Client: One helix of my target carries a glutamate set among arginines. The protein is 7,8-dihydroneopterin aldolase from the Bacteroidota/Chlorobiota group, and the binder is a nanobody.

Target: MSLGTVRLINAVFYAHHGVMQEEHRIGGRYEVDVSVDLDFKAAAESDDLSRTVDYERIYRLVQELVTRNRFYLIEKLAYLIAQRVLDAYACVQGIEVTVRKPNPPVGGPCDRAEAVYRYRRVGEPA

Starting binder: EVQLVESGGGVVQPGGSLRLSCAASGFTFSVFSMYWYRQAAGIERELIARISWFGKLNYVDSVKGRFTISRDNSENTMYLQMNSLRAEDTGLYYCAAENPDSEDPDDIGYWGQGTLVTVSS

Here is the predicted structure of the unmutated complex.
Amino acid sequence: MSLGTVRLINAVFYAHHGVMQEEHRIGGRYEVDVSVDLDFKAAAESDDLSRTVDYERIYRLVQELVTRNRFYLIEKLAYLIAQRVLDAYACVQGIEVTVRKPNPPVGGPCDRAEAVYRYRRVGEPA
Amino acid sequence: EVQLVESGGGVVQPGGSLRLSCAASGFTFSVFSMYWYRQAAGIERELIARISWFGKLNYVDSVKGRFTISRDNSENTMYLQMNSLRAEDTGLYYCAAENPDSEDPDDIGYWGQGTLVTVSS
């Protein structure tokens, strides 16, 4: 089985996550990557969106989850995004979701904090 | 504010048809899985049909072949076409949307007020 990868890279939102009261009140910038592994050979050969993942719809899902919800942990956001994508696309064999919080409130200079959730399906090769 | 507003309920004879609508606002409808539940008198509310945000359909056995769930993402509206109605279909029909805070796709976050369907001879 030959796997390809489809990625949504650095989707940017402003939202109110985190454990600090100021994070919930003021909000912050959040950056999301979604990377999925699938065999998209059939979609590529037929130029058929129905045989692959629709990254525009994944973007809209991420947008809704990031901007509507308020979680203490960015790990929860990464996990929830991954679960929703896996539910939608049985063809996805592996997923990696990264949620980044640039300029995190850690008391000193720090470029970013991030959570990365990784999952691969257990099952038969296609 | 999230709102789900059902309409289309009424009184109909057995064998008749009704079409229910659920108008949604206050969230990005196109990425929410949506549900119809019904509640007969003295019975707990039961799921009867589901349409996922990616278009997958599920029905309970008692309505398969008679009911059709659908959605129009451009109108933020879900529908339930009910054909071949029976007396046992009488009840209050609720529109529902999944909980955006939960990884469980069947965890309900929002409910409508319900629309009454009465099937009587």
């Amino acid at each position: 089985m030959s796997l390809g990868t489809v990625r949504l890279i650095n989707a940017v939102f402003y939202a109110h996550h985190g454990v600090m009261q100021e994070e919930h009140r003021i909000g912050g910038r959040y950056e999301v990557d979604v990377s999925v592994d699938l065999d998209f050979k059939a979609a590529a050969e037929s130029d058929d969106l129905s045989r692959t993942v629709d990254y525009e719809r994944i973007y809209r899902l991420v947008q809704e989850l990031v901007t509507r919800n308020r979680f203490y942990l960015i790990e929860k956001l990464a996990y929830l995004i991954a679960q929703r994508v896996l539910d939608a696309y049985a063809c996805v064999q592996g997923i990696e979701v990264t949620v980044r919080k640039p300029n995190p409130p850690v008391g000193g200079p720090c470029d970013r904090a991030e959570a990365v959730y990784r999952y691969r399906r257990v099952g038969e090769p296609a | 504010e999230v709102q789900l507003v059902e309409s289309g309920g009424g009184v109909v004879q057995p064998g008749g048809s009704l079409r229910l609508s659920c108008a949604a606002s206050g969230f990005t409808f196109s990425v929410f899985s949506m549900y119809w539940y019904r509640q007969a008198a003295g019975i707990e509310r039961e799921l009867i049909a589901r349409i996922s945000w990616f278009g997958k359909l599920n029905y309970v056995d008692s309505v398969k072949g008679r009911f059709t769930i659908s959605r129009d993402n451009s109108e933020n509206t879900m529908y339930l076409q009910m054909n071949s109605l029976r007396a046992e279909d009488t009840g209050l029909y609720y529109c529902a949307a999944e909980n955006p805070d939960s990884e469980d796709p069947d965890d309900i976050g929002y409910w409508g007020q319900g629309t009454l369907v009465t099937v009587s001879s």

Consultant: That glutamate is E64, numbering each chain sequentially rather than by an antibody scheme. The binder's CDR1 lies along its helix, CDR2 reaches target R57, L61, D87 and A88, and CDR3 spans target N69 to R84. All structures and outcomes here come from computation, and none has been checked by experiment.

Client: What does F27W do in CDR1?

Consultant: It ranks worse than the start. Binder F27 only grazes target E64 and R68, yet tryptophan leaves no reliable pose. Such faint contacts don't explain the loss.

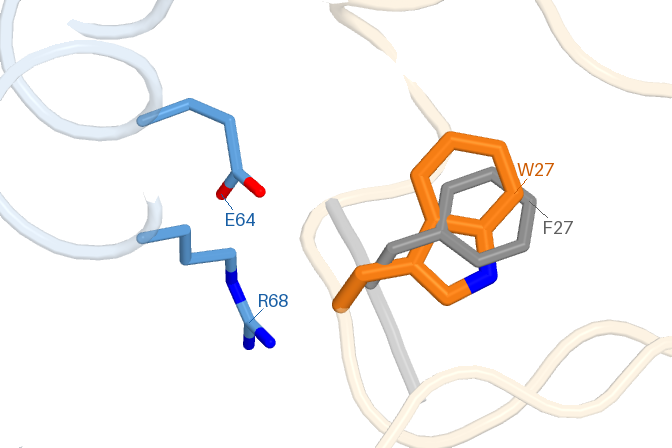
F27W beside target E64 and R68, with the old side chain gray, the new one orange and target residues blue. Throughout, dashed lines are the polar contacts of just the one model drawn; the text follows the consensus of the predictions, so the two can differ.

Client: And D101G in CDR3?

Consultant: Predicted affinity rises sharply, making this the current lead. The aspartate rests against target F71, whereas glycine makes a backbone hydrogen bond to target N69. Elsewhere, binder T28 picks up target R60, and binder E103 loses touch with target Q83. Glycine's flexibility may let CDR3 settle against the target's loop.

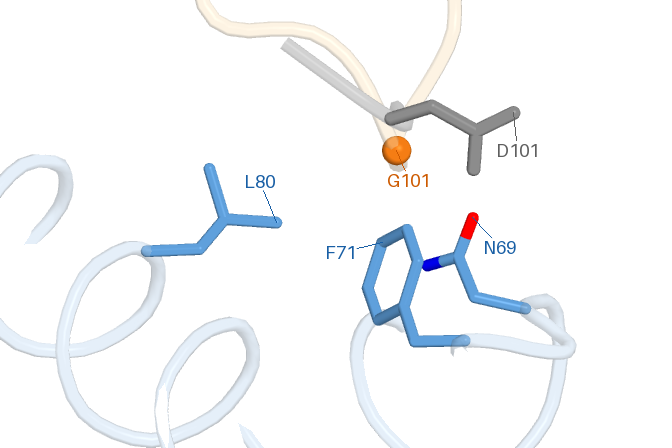
D101G with target N69, F71 and L80.

Client: How does S30R fare in CDR1?

Consultant: Computed binding goes far down. Serine's backbone hydrogen-bonds to target R57, while the variant cannot be placed with confidence. A long, positive side chain probably sits badly beside target R57 and R60.

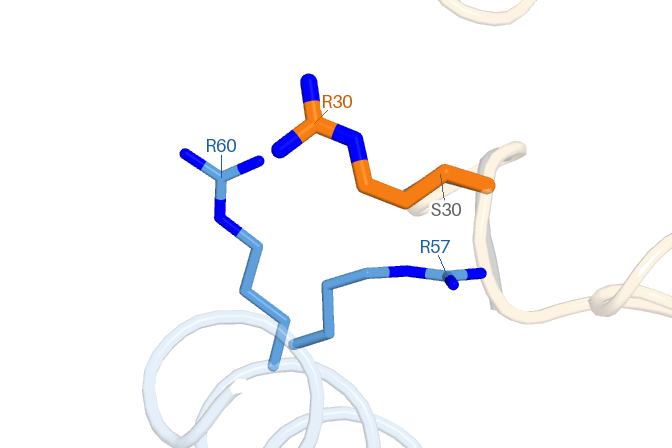
S30R laid onto the earlier pose, near target R57 and R60.

Client: What about V31P+G101D?

Consultant: That is a large predicted loss, with no dependable pose. Binder V31 nestles against target R60, L61 and E64, and proline could distort CDR1 there. But G101D also undoes the earlier gain, so proline's share is unknown.

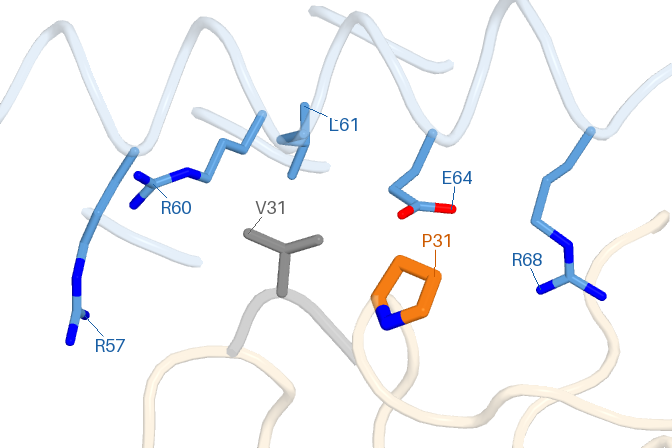
V31P with target R57, R60, L61, E64 and R68.

Client: And V31F alone?

Consultant: It ranks far worse than the current lead. Valine's packing gives way to an uncertain placement, suggesting that the space between target R60, L61 and E64 is too small for a ring.

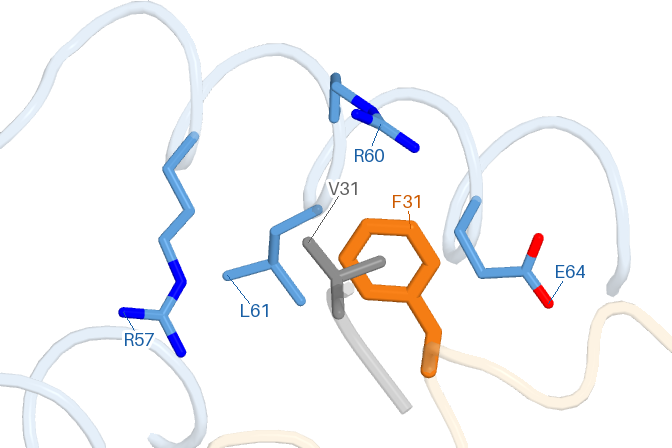
V31F with target R57, R60, L61 and E64.

Client: What happens with T28D+Y110W, in CDR1 and CDR3?

Consultant: The pair is predicted to bind more tightly, and both changes join the current lead. Binder D28 keeps threonine's packing and backbone hydrogen bond, and adds a salt bridge to target R60, although it trades the side-chain hydrogen bond to E64 for a close like charge. Binder W110 leans on target R68, which tyrosine hardly reaches. Hydrogen bonds also form from binder S30 to target R60 and from the binder's P100 backbone to target N69. Either change could be responsible.

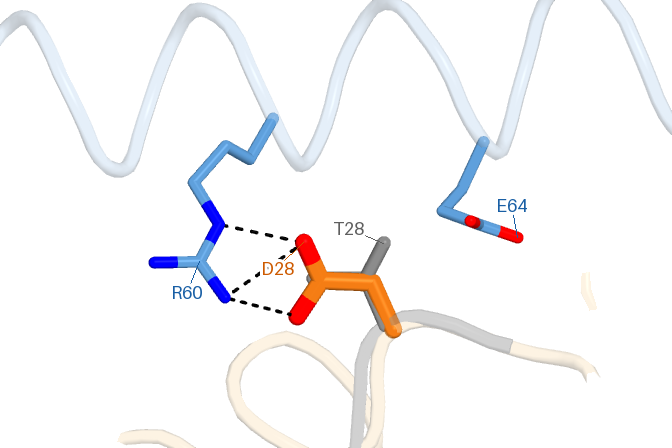
T28D with target R60 and E64.

Client: What does F54M do in CDR2?

Consultant: Predicted affinity falls steeply. Phenylalanine lies against target D87 and A88, and methionine yields no convincing complex. This patch may need a flat, rigid ring more than hydrophobicity alone.

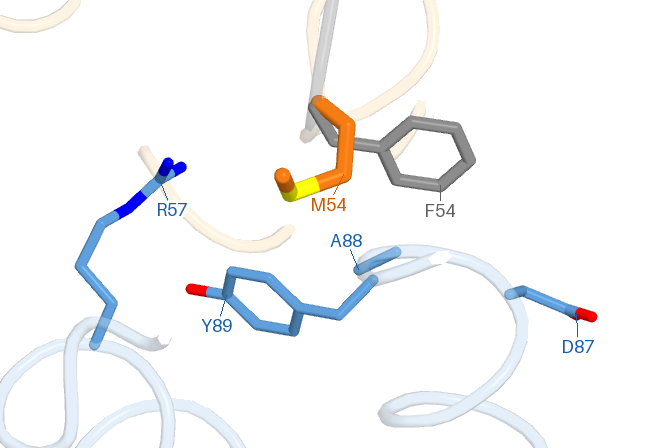
F54M laid onto the earlier pose, near target R57, D87, A88 and Y89.

Client: And P100H+E103L in CDR3?

Consultant: This variant ranks far worse, and its pose is unresolved. Binder P100 contacts target R68 and N69, while binder E103 forms a salt bridge with target K76 and touches Y79. Leucine cannot keep that bridge, and histidine lacks proline's rigidity, but their effects can't be separated.

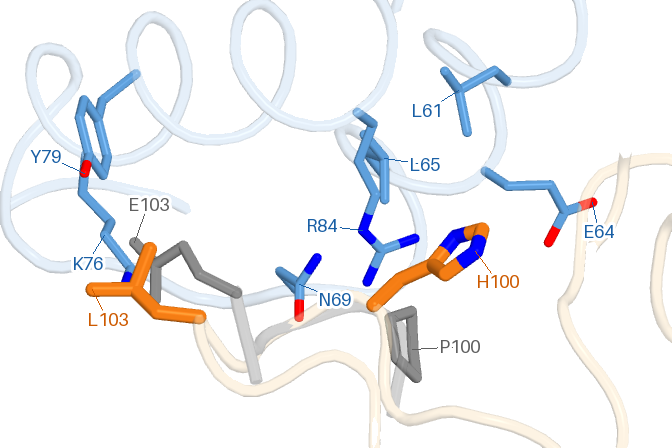
P100H+E103L laid onto the earlier pose, with target residues including N69, K76 and Y79.

Client: How about W53D in CDR2?

Consultant: It brings a large predicted loss. Tryptophan covers target R57, L61 and A88, with a backbone hydrogen bond to R57. Aspartate finds no trustworthy pose, so a charge complementary to the arginine apparently cannot replace that broad surface.

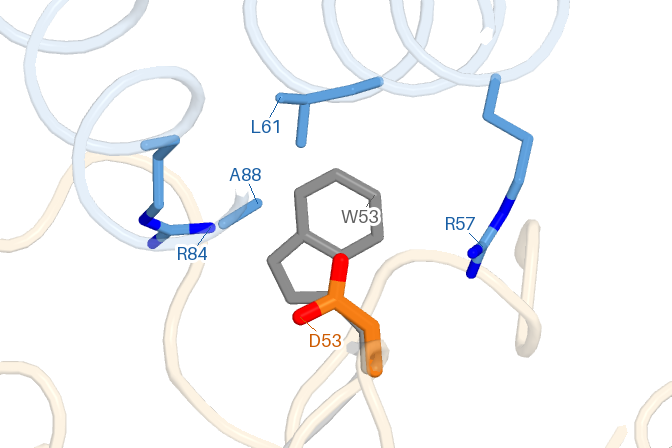
W53D laid onto the earlier pose, near target R57, L61, R84 and A88.

Client: What comes of G101L+S102N in CDR3?

Consultant: Computed binding goes down a long way. The backbone hydrogen bonds from binder G101 to target N69 and from binder S102 to target R84 disappear, as does the salt bridge to target K76. Leucine merely brushes target F71, K76 and L80, and asparagine skims L80 and R84. Together, the larger side chains may displace the loop.

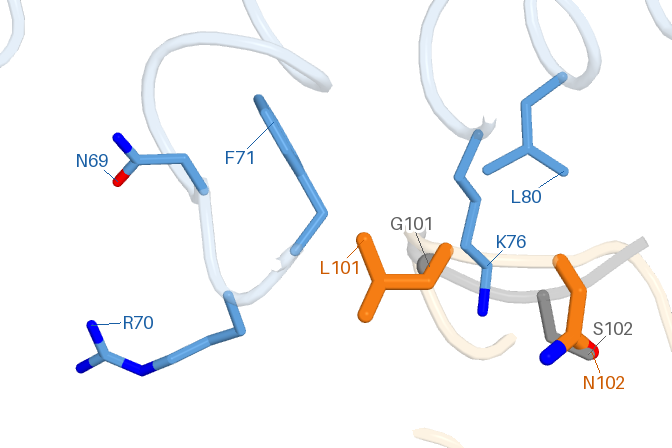
G101L+S102N with target N69, R70, F71, K76 and L80.

Client: And S30D+W53T?

Consultant: It is predicted to bind far more weakly, with no clear placement. Binder S30 hydrogen-bonds to target R57 and R60 in the current lead, and aspartate might seem suited to them. However, threonine removes most of the bulk at binder position 53, so S30D cannot be judged separately.

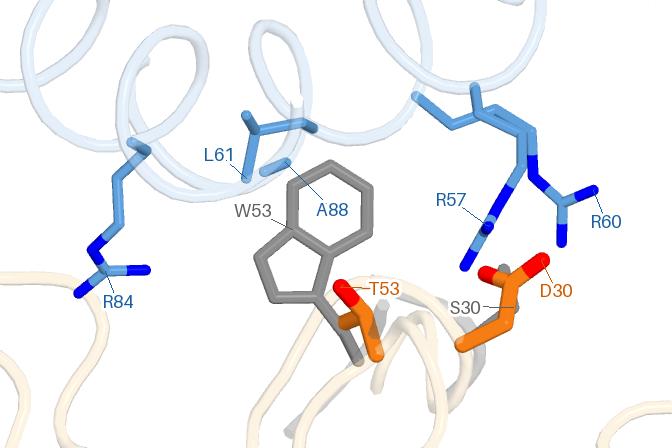
S30D+W53T laid onto the earlier pose, near target R57, R60, L61, R84 and A88.

Client: What about F27Q+V31E in CDR1?

Consultant: Predicted affinity falls heavily, and no firm pose emerges. Glutamate would put negative charge where valine meets target L61 and E64. Glutamine removes a ring that scarcely contacts the target but may support CDR1. Either could hurt.

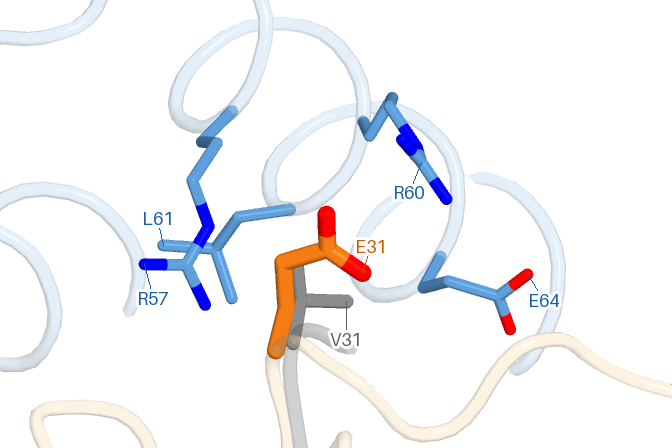
V31E laid onto the earlier pose, near target R57, R60, L61 and E64.

Client: How does W53Q compare?

Consultant: It ranks far worse than the current lead and gives no credible complex. Like aspartate and threonine, glutamine is smaller and more polar than tryptophan, and probably cannot span target R57, L61 and A88.

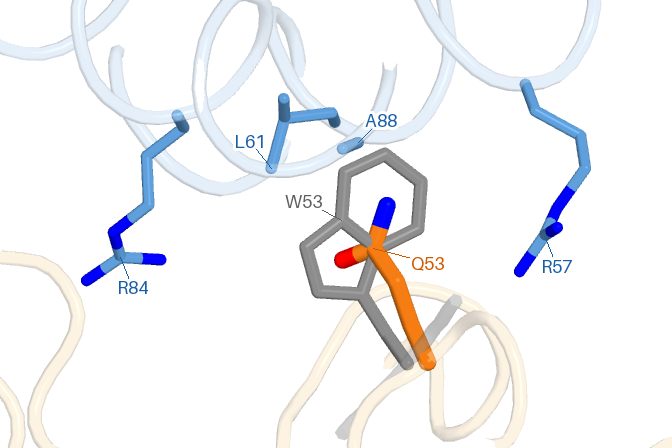
W53Q laid onto the earlier pose, near target R57, L61, R84 and A88.

Client: And F32Y in CDR1?

Consultant: Computed binding goes up, and this becomes the current lead. Tyrosine keeps phenylalanine's packing against target E64 and adds a hydrogen bond to it. The likely reason is that its hydroxyl gives the carboxylate a partner with little change in shape.

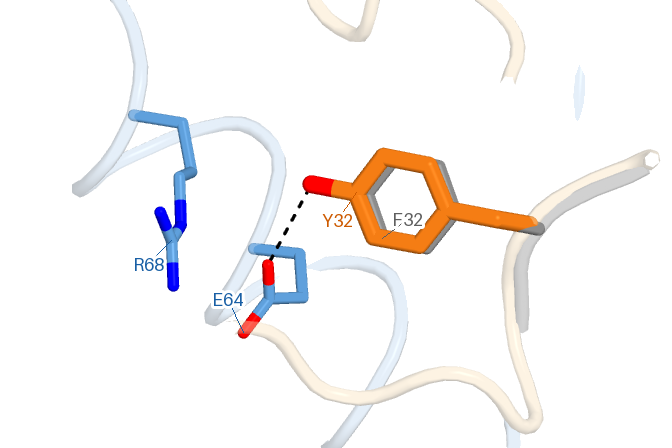
F32Y with target E64 and R68.

Client: What does F27L+Y32F do?

Consultant: The result is a large predicted loss. Binder F32 still rests on target E64 but lacks the hydrogen bond, and added packing of binder D28 on target R60 doesn't compensate. Leucine, like F27, only grazes target E64 and R68. Reversing F32Y would account for a plain loss, so F27L probably contributes too, for reasons the contacts don't show.

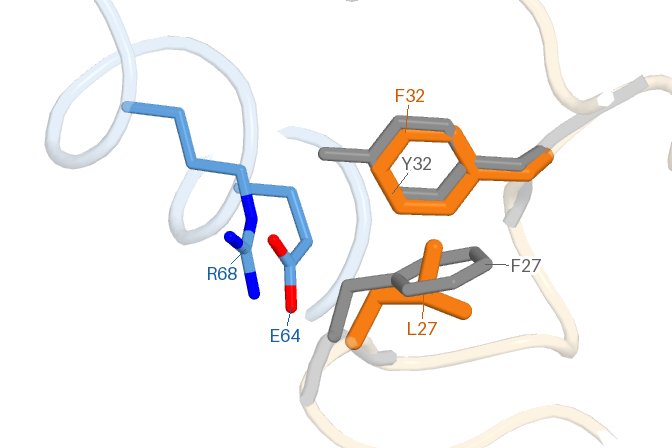
F27L+Y32F with target E64 and R68.

Client: Which design ranks best overall?

Consultant: The one carrying T28D+F32Y+D101G+Y110W. It ranks far better than the start, and its interface is predicted with confidence.

Final binder: EVQLVESGGGVVQPGGSLRLSCAASGFDFSVYSMYWYRQAAGIERELIARISWFGKLNYVDSVKGRFTISRDNSENTMYLQMNSLRAEDTGLYYCAAENPGSEDPDDIGWWGQGTLVTVSS

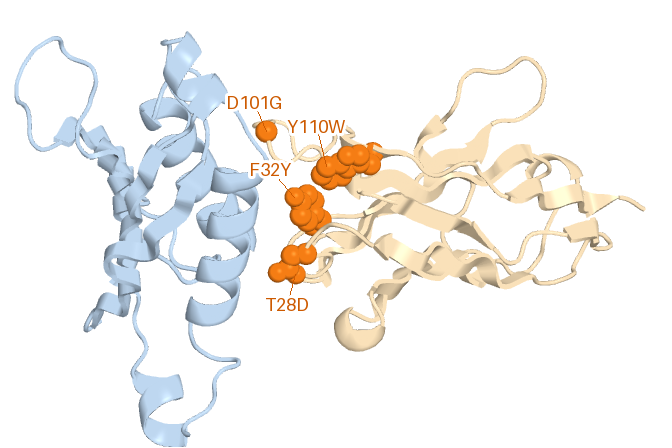
The whole final complex, with the target pale blue, the binder pale orange and side chains that differ from the start as orange spheres.

Client: So what does this target want from a binder?

Consultant: In CDR1, the predictions favor a compact valine at 31 against the helix and a tyrosine at 32 to hydrogen-bond with target E64. In CDR2, they favor large aromatics, W53 and F54, over the patch around target L61 and A88. In CDR3, they favor glycine at 101, in a loop that keeps its backbone bonds to target N69 and R84, with binder E98 and E103 pairing with target R84 and K76 respectively. Binder D28 and W110 are supported only as a pair, and only D28, bridging to target R60, features among the final contacts.

They argue against arginine at binder position 30, a bulky ring at 31, smaller polar residues at 53, methionine at 54, and enlarging 101 and 102 together. They also favor keeping binder F27, since every variant that replaces it ranks lower despite its faint contact with the target.